# Nanobody substitutions against a PRC-barrel protein

The target was a PRC-barrel domain-containing protein from an unclassified Candidatus Epulonipiscium, and the sequence may represent one domain of it. The binder was a nanobody.

Target: MRMGSMHRKEVINILNGVKLGYICDAEVESSTGHVTALVVPGPAKVMGIFGREYEWVIPWENIRQIGKDTILVEVPDNEQPRR

Starting nanobody: QVQLVESGGGLVQAGGSLRLSCGASGTIGPILAMGWYRQASGKQRELVASISDRGLTYYADSVKGRFTISRDNAKNTVYLQMNSLKPEDTAVYYCKALISEEDDYPDYWGQGTQVTVSS

A model of the two together, with the target as the first chain:
Amino acid sequence: MRMGSMHRKEVINILNGVKLGYICDAEVESSTGHVTALVVPGPAKVMGIFGREYEWVIPWENIRQIGKDTILVEVPDNEQPRR
Amino acid sequence: QVQLVESGGGLVQAGGSLRLSCGASGTIGPILAMGWYRQASGKQRELVASISDRGLTYYADSVKGRFTISRDNAKNTVYLQMNSLKPEDTAVYYCKALISEEDDYPDYWGQGTQVTVSS
């Protein structure tokens, strides 16, 4: 599966059913080349101003399943998105 | 062909307690999460509590501190301990399971159990 195909899949938190959105980036460990996290952007700032108020950084170990149309992740209730 | 069977509903006075159970049976792949939803008459179904196979929990704000979800992985069973019940908790409570499947990840639902809290 190519990383580019993941942009078409919707990320859903299995704990609360919240649709987090679509993958926009990945974090990679530079010494190994391994993907360590996937990044899902938060909503755009008000009135289409550039940038995002926050983003979700989902560690690779919290990705529970990659399906045809969805990516199922586990985001703890006390987890906050990264600014 | 997965079946979810809820039990433990009933009529209880305000301030009382009930414990709901939901068991999963049939040909079952890994269960990633189980949880409880409720639907009061004339309202949309809402998530009450859920628990993942790793034991992480979620609670709706309206039930935090009063309800406790737990899971027995060996029996594929989830429980909802409901304390300090209020008339506003009156609803049909549905068990839900998210099961890992090859093509997609369908939600499986139980038939529901009625909880009625009298004032």
């Amino acid at each position: 599966m190519r990383m580019g195909s993941m942009h078409r899949k919707e990320v859903i938190n299995i704990l609360n059913g919240v649709k987090l959105g679509y993958i926009c980036d990945a974090e990679v460990e530079s010494s190994t080349g391994h993907v360590t996290a996937l990044v899902v952007p938060g909503p755009a700032k008000v009135m289409g101003i550039f940038g995002r108020e926050y983003e979700w950084v989902i560690p690779w170990e919290n990705i529970r399943q990659i399906g045809k149309d969805t990516i199922l992740v586990e985001v703890p209730d006390n987890e906050q998105p990264r600014r | 062909q997965v079946q979810l069977v809820e039990s433990g509903g009933g009529l209880v006075q305000a301030g009382g307690s009930l414990r709901l159970s939901c068991g999963a049976s049939g040909t079952i792949g890994p269960i990633l999460a189980m949880g409880w939803y409720r639907q009061a008459s004339g309202k949309q179904r809402e998530l009450v509590a859920s628990i993942s196979d790793r034991g992480l929990t979620y609670y709706a704000d309206s039930v935090k501190g009063r309800f406790t979800i737990s899971r027995d992985n060996a029996k594929n069973t989830v429980y909802l301990q409901m304390n300090s019940l209020k008339p506003e908790d009156t609803a049909v409570y549905y068990c839900k399971a998210l099961i890992s499947e090859e093509d997609d990840y369908p939600d499986y639902w139980g038939q529901g159990t009625q909880v009625t809290v009298s004032s």

The site included the target's I12–G17 stretch, E61, the R64–K68 segment and residues from T70 to D77. All structures and binding effects here were predicted, and none was measured.

Numbering is sequential along each chain, with no antibody scheme. Each mutant was built on and compared with the reference, the best design up to that point.

## The face over target I14–N16

The first mutant combined Y58->L, L98->M and D107->N. In CDR2, Y58 had packed on target L15, N16 and D77. In CDR3, L98 lay against target I14, and D107 had no steady contact. Computed binding went up, and this became the reference. L58 and M98 kept the same partners, while framework Y37 gained a hydrogen bond to the target N16 backbone and S50 packed on target L15. The smaller leucine may have let this face settle closer.

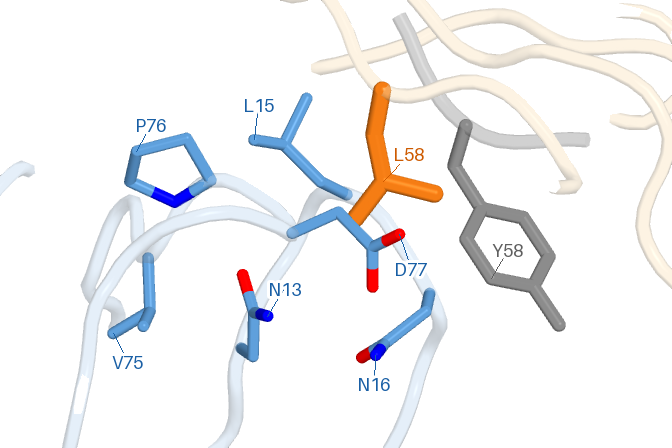
Y58->L near target L15, N16 and D77, with the old side chain gray, the new one orange and target residues blue. In every panel, a dashed line is a polar contact in that particular model; the description keeps to bonds found in a majority of the models.

Next came S50->R, I51->D and S100->A. S50 had hydrogen-bonded to the target L15 backbone, while I51 only grazed target L15 and S100 target Q65. The set was expected to hurt badly and was dropped. No reliable pose emerged. Arginine may have crowded the serine's space, and aspartate may have disturbed a normally inward-facing position.

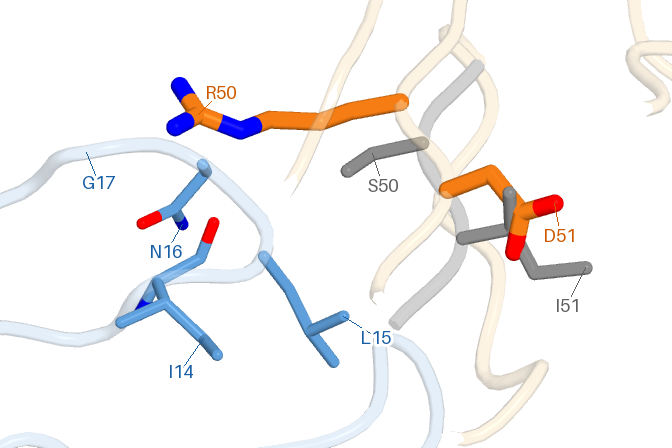
S50->R and I51->D beside target I14–G17.

L32->E, L56->T and L58->I followed. L32 in CDR1 had brushed target I14, R64, Q65 and L72; L56 packed on target E74 and P76, and L58 on target L15, N16 and D77. Computed binding went down, so the reference stayed. E32 formed a salt bridge with target R64 and T56 a hydrogen bond to target E74, while I58 added target P76 and Y105 lost its bond to target Q65. The new polar contacts may not have repaid the cost of shedding water.

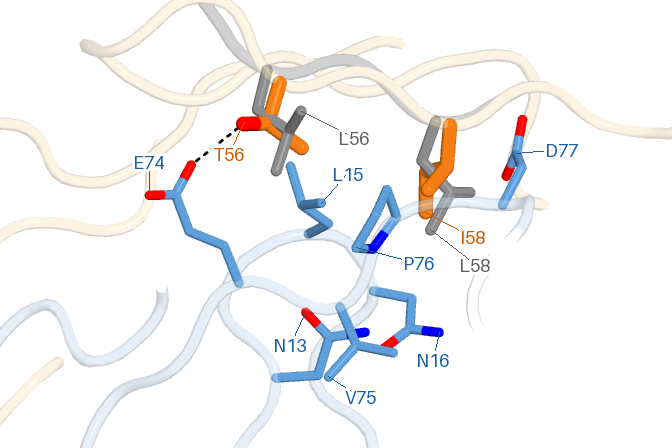
L58->I and L56->T near target L15, N16, E74, P76 and D77.

## The loop edges and central CDR2

I28->T in CDR1, with E101->L and P106->A in CDR3, replaced residues lacking steady target contacts. The combination was expected to help and was carried forward. L101 merely skimmed target Q65, but the backbones of D103 and D104 now hydrogen-bonded to target K68 and Q65, respectively. Y105 gained packing on target I12 and lost its bond to target Q65. Removing proline may have let CDR3 lie better along the target.

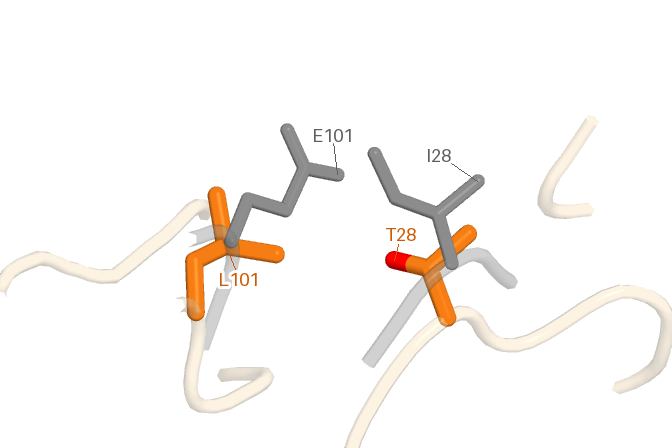
E101->L and I28->T, with no target residue close enough to draw.

Another mutant carried R54->N, L58->H and D104->N. R54 had formed a salt bridge with target E74, bonded to the target E61 backbone and packed on target R64 despite their like charges. L58 covered target L15, N16 and D77, and D104's backbone bonded to target Q65. Computed binding fell, and the set was discarded. N54 reached only target E74. H58 bonded to target D77 but left target L15, and the bonds from Y37 to target N16 and T57 to target D77 disappeared. Lost reach and nonpolar packing were plausible causes.

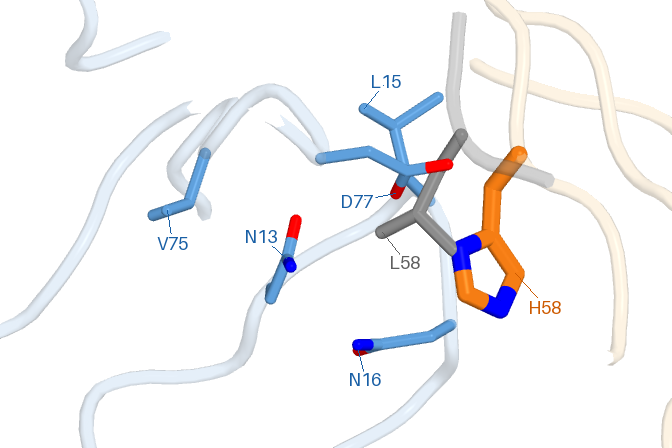
L58->H near target L15, N16 and D77.

A33->M, S50->R and Y105->W enlarged residues that had rested on target I14, on target L15, and on target I12, T70 and L72, respectively. Computed binding dropped sharply, leaving the reference unchanged. The complex could not be placed reliably, perhaps because these close contacts left little room.

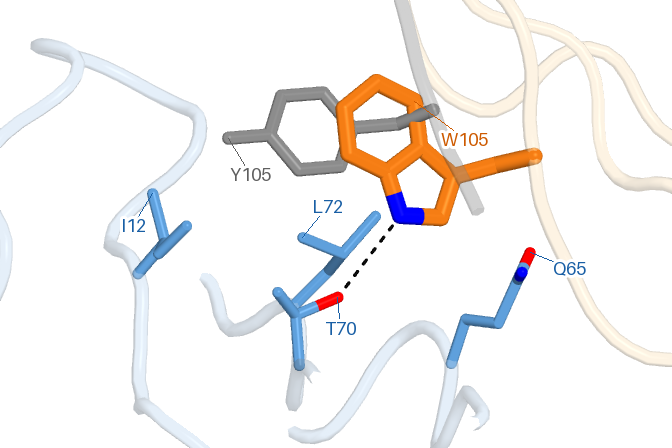
Y105->W beside target I12, Q65, T70 and L72.

S52->Y, Y59->S and D104->L were tried together. S52 had hydrogen-bonded to target E74, while Y59 and D104 used their backbones to bond to target D77 and Q65. This mutant was expected to hurt greatly and was not kept. Its pose was uncertain. Since backbone bonds can survive a side-chain change, the ring at 52 was the likeliest suspect.

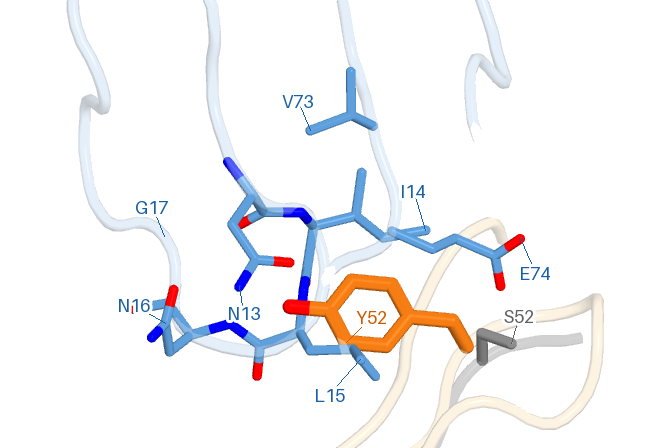
S52->Y overlaid on the reference pose, near target I14, L15 and E74.

R54->Q and L58->N came with K96->S. R54 had spanned target E61, R64 and E74, L58 covered target L15, N16 and D77, and K96 grazed target G17. Down went computed binding, and the reference held. Q54 still packed on target R64 and E74 but made no salt bridge or hydrogen bond. N58 left target N16, and T57 again lost its bond to target D77. Neutral amides apparently replaced neither arginine's charge nor leucine's surface.

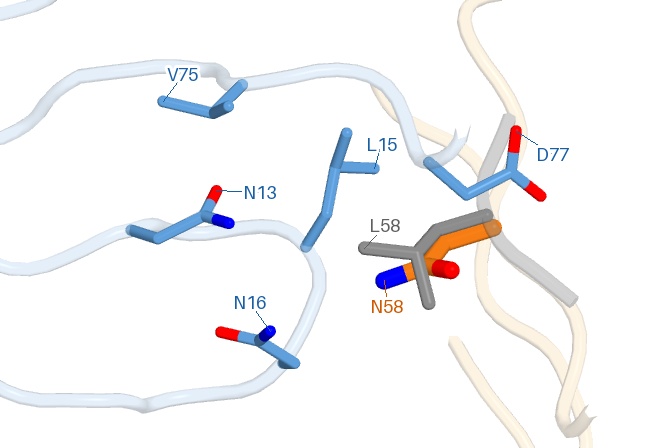
L58->N near target L15, N16 and D77.

S52->W, K96->N and M98->I altered the hydrogen bond to target E74, the light touch on target G17 and the packing on target I14, respectively. The substitutions were expected to hurt severely and were abandoned. No convincing pose remained; tryptophan probably overfilled the serine's space.

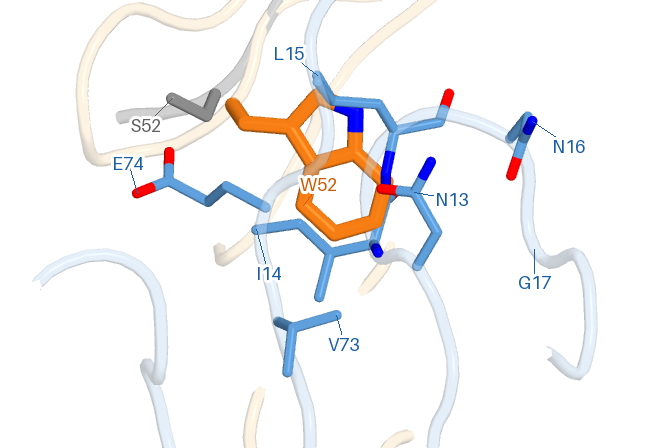
S52->W overlaid on the reference pose, near target I14, L15 and E74.

The next mutant joined S50->Y, L101->Y and D103->N. S50 had sat against target L15, L101 skimmed target Q65, and D103 paired its backbone with that of target K68. Computed binding fell steeply, so nothing was retained. With no dependable pose the cause was unclear, though a large residue at 50 was again present.

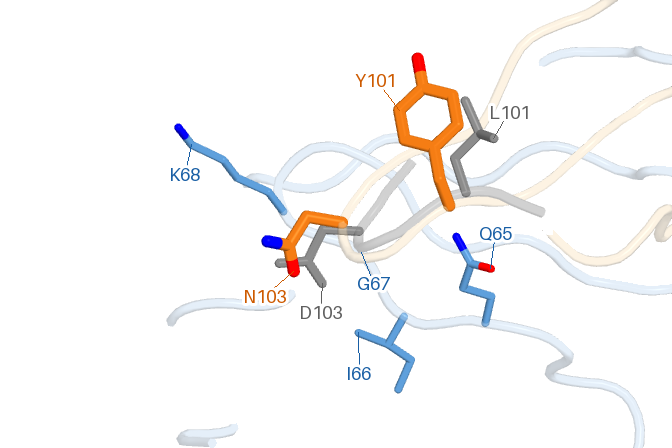
D103->N and L101->Y beside target Q65–K68.

## The contacts around target E74, D77 and L72

L56->S was combined with Y59->F and I99->V. L56 had packed on target E74 and P76, Y59's backbone bonded to target D77, and I99 had no steady contact. Computed binding rose, making this the reference. S56 kept the packing and added a hydrogen bond to target E74. L32 now packed on target I14, S52 packed on target E74, L101's backbone bonded to target Q65, and D53 no longer sat close to the like-charged target E74. A small hydroxyl seemed to suit this acidic spot, although threonine had made the same bond in a losing combination.

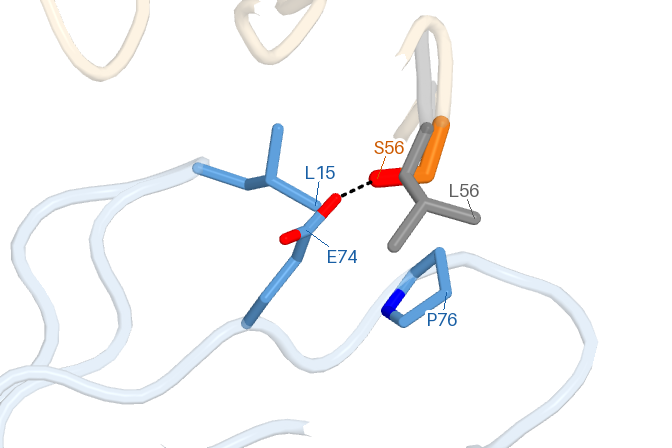
L56->S beside target L15, E74 and P76.

R54->H, T57->S and Y105->P came next. R54 had engaged target E61, R64 and E74, T57's backbone paired with target D77, and Y105 covered target I12, T70 and L72. The set was expected to hurt and was put aside. S57 kept its bond, but H54 retained only target R64 and P105 only target L72. L101 and D104 lost their bonds to target Q65, with D104 instead bonding near the like-charged target D69. Proline may have reshaped the loop.

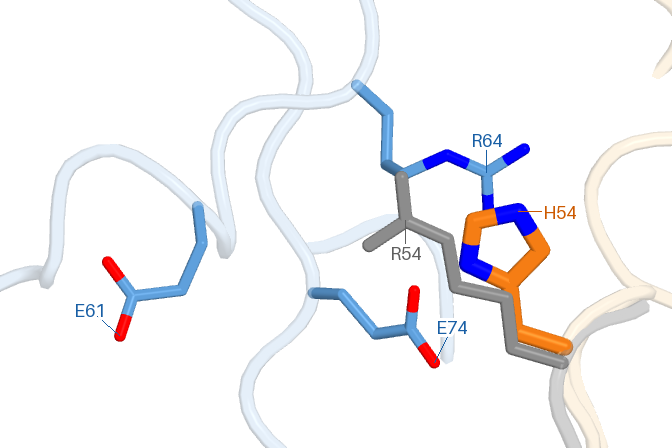
R54->H near target E61, R64 and E74.

S52->N, T57->S and Y105->D changed the residues bonded to target E74 and D77 and the ring over target I12, T70 and L72. Computed binding went far down, and the reference stood. No trustworthy pose was found. Aspartate would suit that largely nonpolar patch poorly, and even asparagine may have been too big at 52.

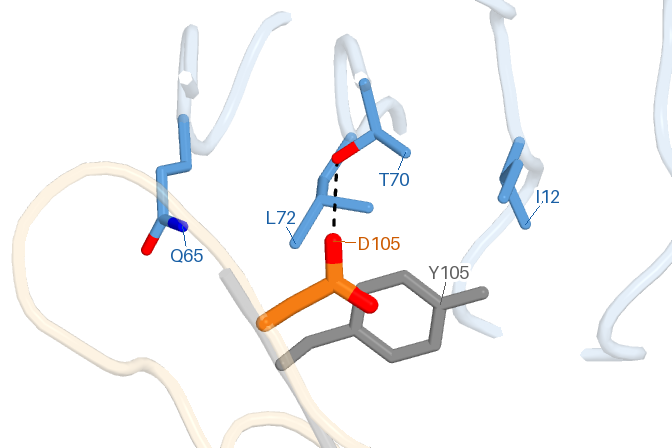
Y105->D beside target I12, Q65, T70 and L72.

D53->R, L58->F and Y105->K followed. D53 had formed a salt bridge with target R64, L58 packed on target L15, N16 and D77, and Y105 on target I12, T70 and L72. With computed binding lower, the mutant was dropped. R53 had no steady contact, R54 lost target E61 and E74, and K105 kept only target L72. The charge reversal probably disrupted the salt bridges, and F58's added contact with target P76 did not compensate.

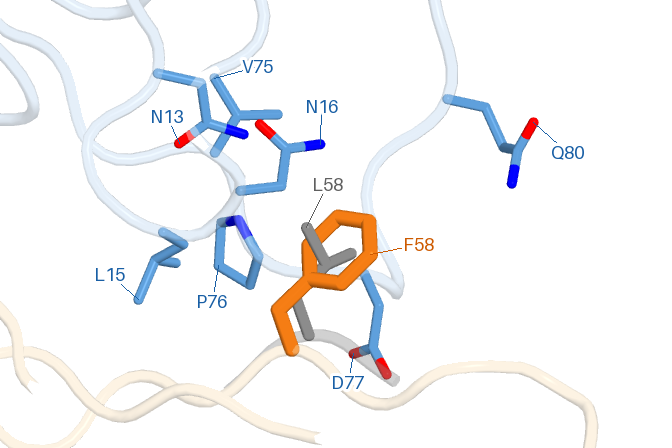
L58->F near target L15, N16, P76 and D77.

P30->I, F59->Y and D104->S involved a CDR1 residue without steady contact and residues whose backbones bonded to target D77 and Q65. Computed binding was essentially unchanged, and the reference was kept. Both bonds persisted, suggesting that these side chains mattered little.

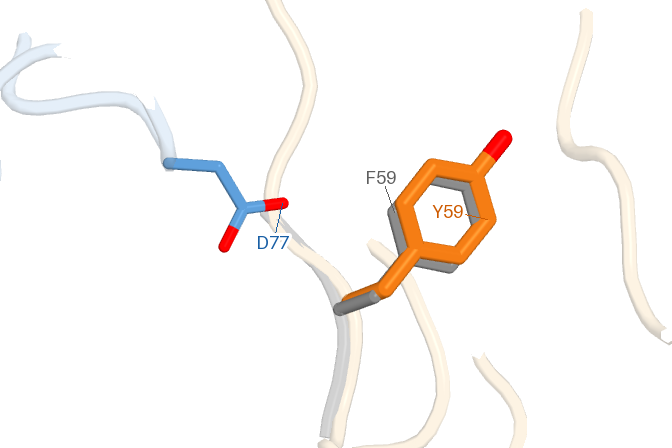
F59->Y beside target D77.

## The contacts around target Q65

S52->R, S100->N and Y105->V replaced serines hydrogen-bonded to target E74 and Q65, and the ring over target I12, T70 and L72. The trio was expected to hurt heavily and was rejected. The pose was unresolved. Arginine could in principle pair with target E74, but presumably lacked room at 52.

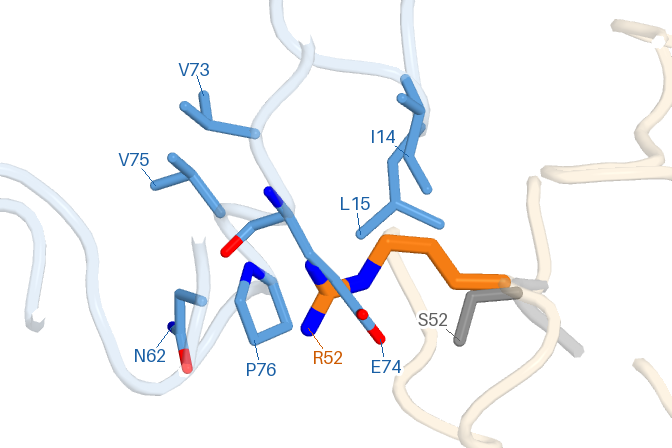
S52->R overlaid on the reference pose, near target I14, L15 and E74.

L32->R, S50->R and T57->Y changed residues that had packed on target I14, bonded to the target L15 backbone and paired with the target D77 backbone, respectively. Computed binding sank a long way, and the mutant was discarded. R32 bonded to target Q65 and the R64 backbone, close to that arginine's like charge, and R50 bonded to the target I14 and L15 backbones. However, Y57 lost target D77, A33 left target I14, and Y37 and L47 left target N16. The larger side chains probably pried this face away.

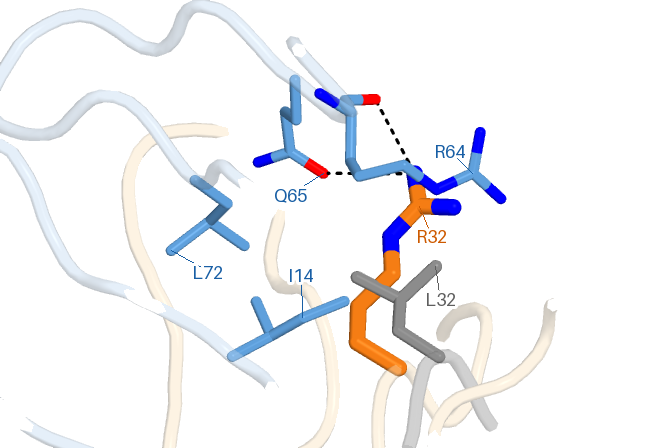
L32->R near target I14, R64, Q65 and L72.

## The whole interface

The best design was the reference established with L56->S, Y59->F and I99->V. It also carried I28->T, Y58->L, L98->M, E101->L, P106->A and D107->N. Its computed binding was far above that of the start, and its interface was confidently predicted.

Final nanobody: QVQLVESGGGLVQAGGSLRLSCGASGTTGPILAMGWYRQASGKQRELVASISDRGSTLFADSVKGRFTISRDNAKNTVYLQMNSLKPEDTAVYYCKAMVSLEDDYANYWGQGTQVTVSS

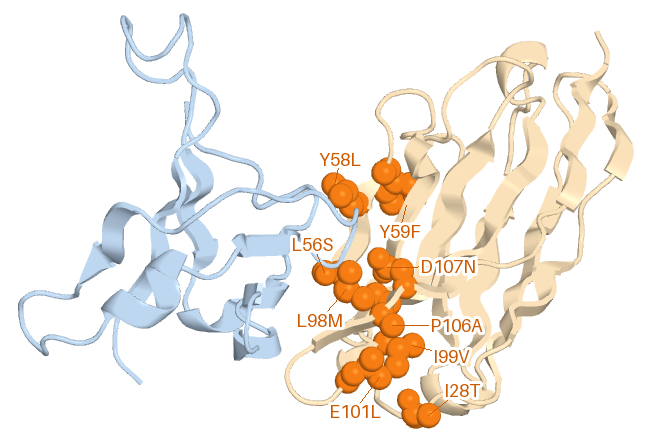
The final complex, with the target pale blue, the binder pale orange and side chains that differ from the start as orange spheres.

No substitution was tested alone, so the preferences were inferred from combinations. The predictions favored small serines at binder positions 50 and 52, against target L15 and E74; every mutant enlarging either fared far worse. They favored D53 opposite target R64, the long, positive R54 opposite target E74, and a serine at 56 beside that same glutamate.

Nonpolar packing was favored from L32, A33 and M98 on target I14, from L58 on target L15 and N16, and from Y105 on target I12, T70 and L72. Backbone bonds to target D77, Q65 and K68 secured the edges, where positions 59 and 104 tolerated some variation. The predictions argued against crowding the serines, reversing the charge at 53, replacing R54, L58 or Y105, and adding polar contacts at the expense of close packing.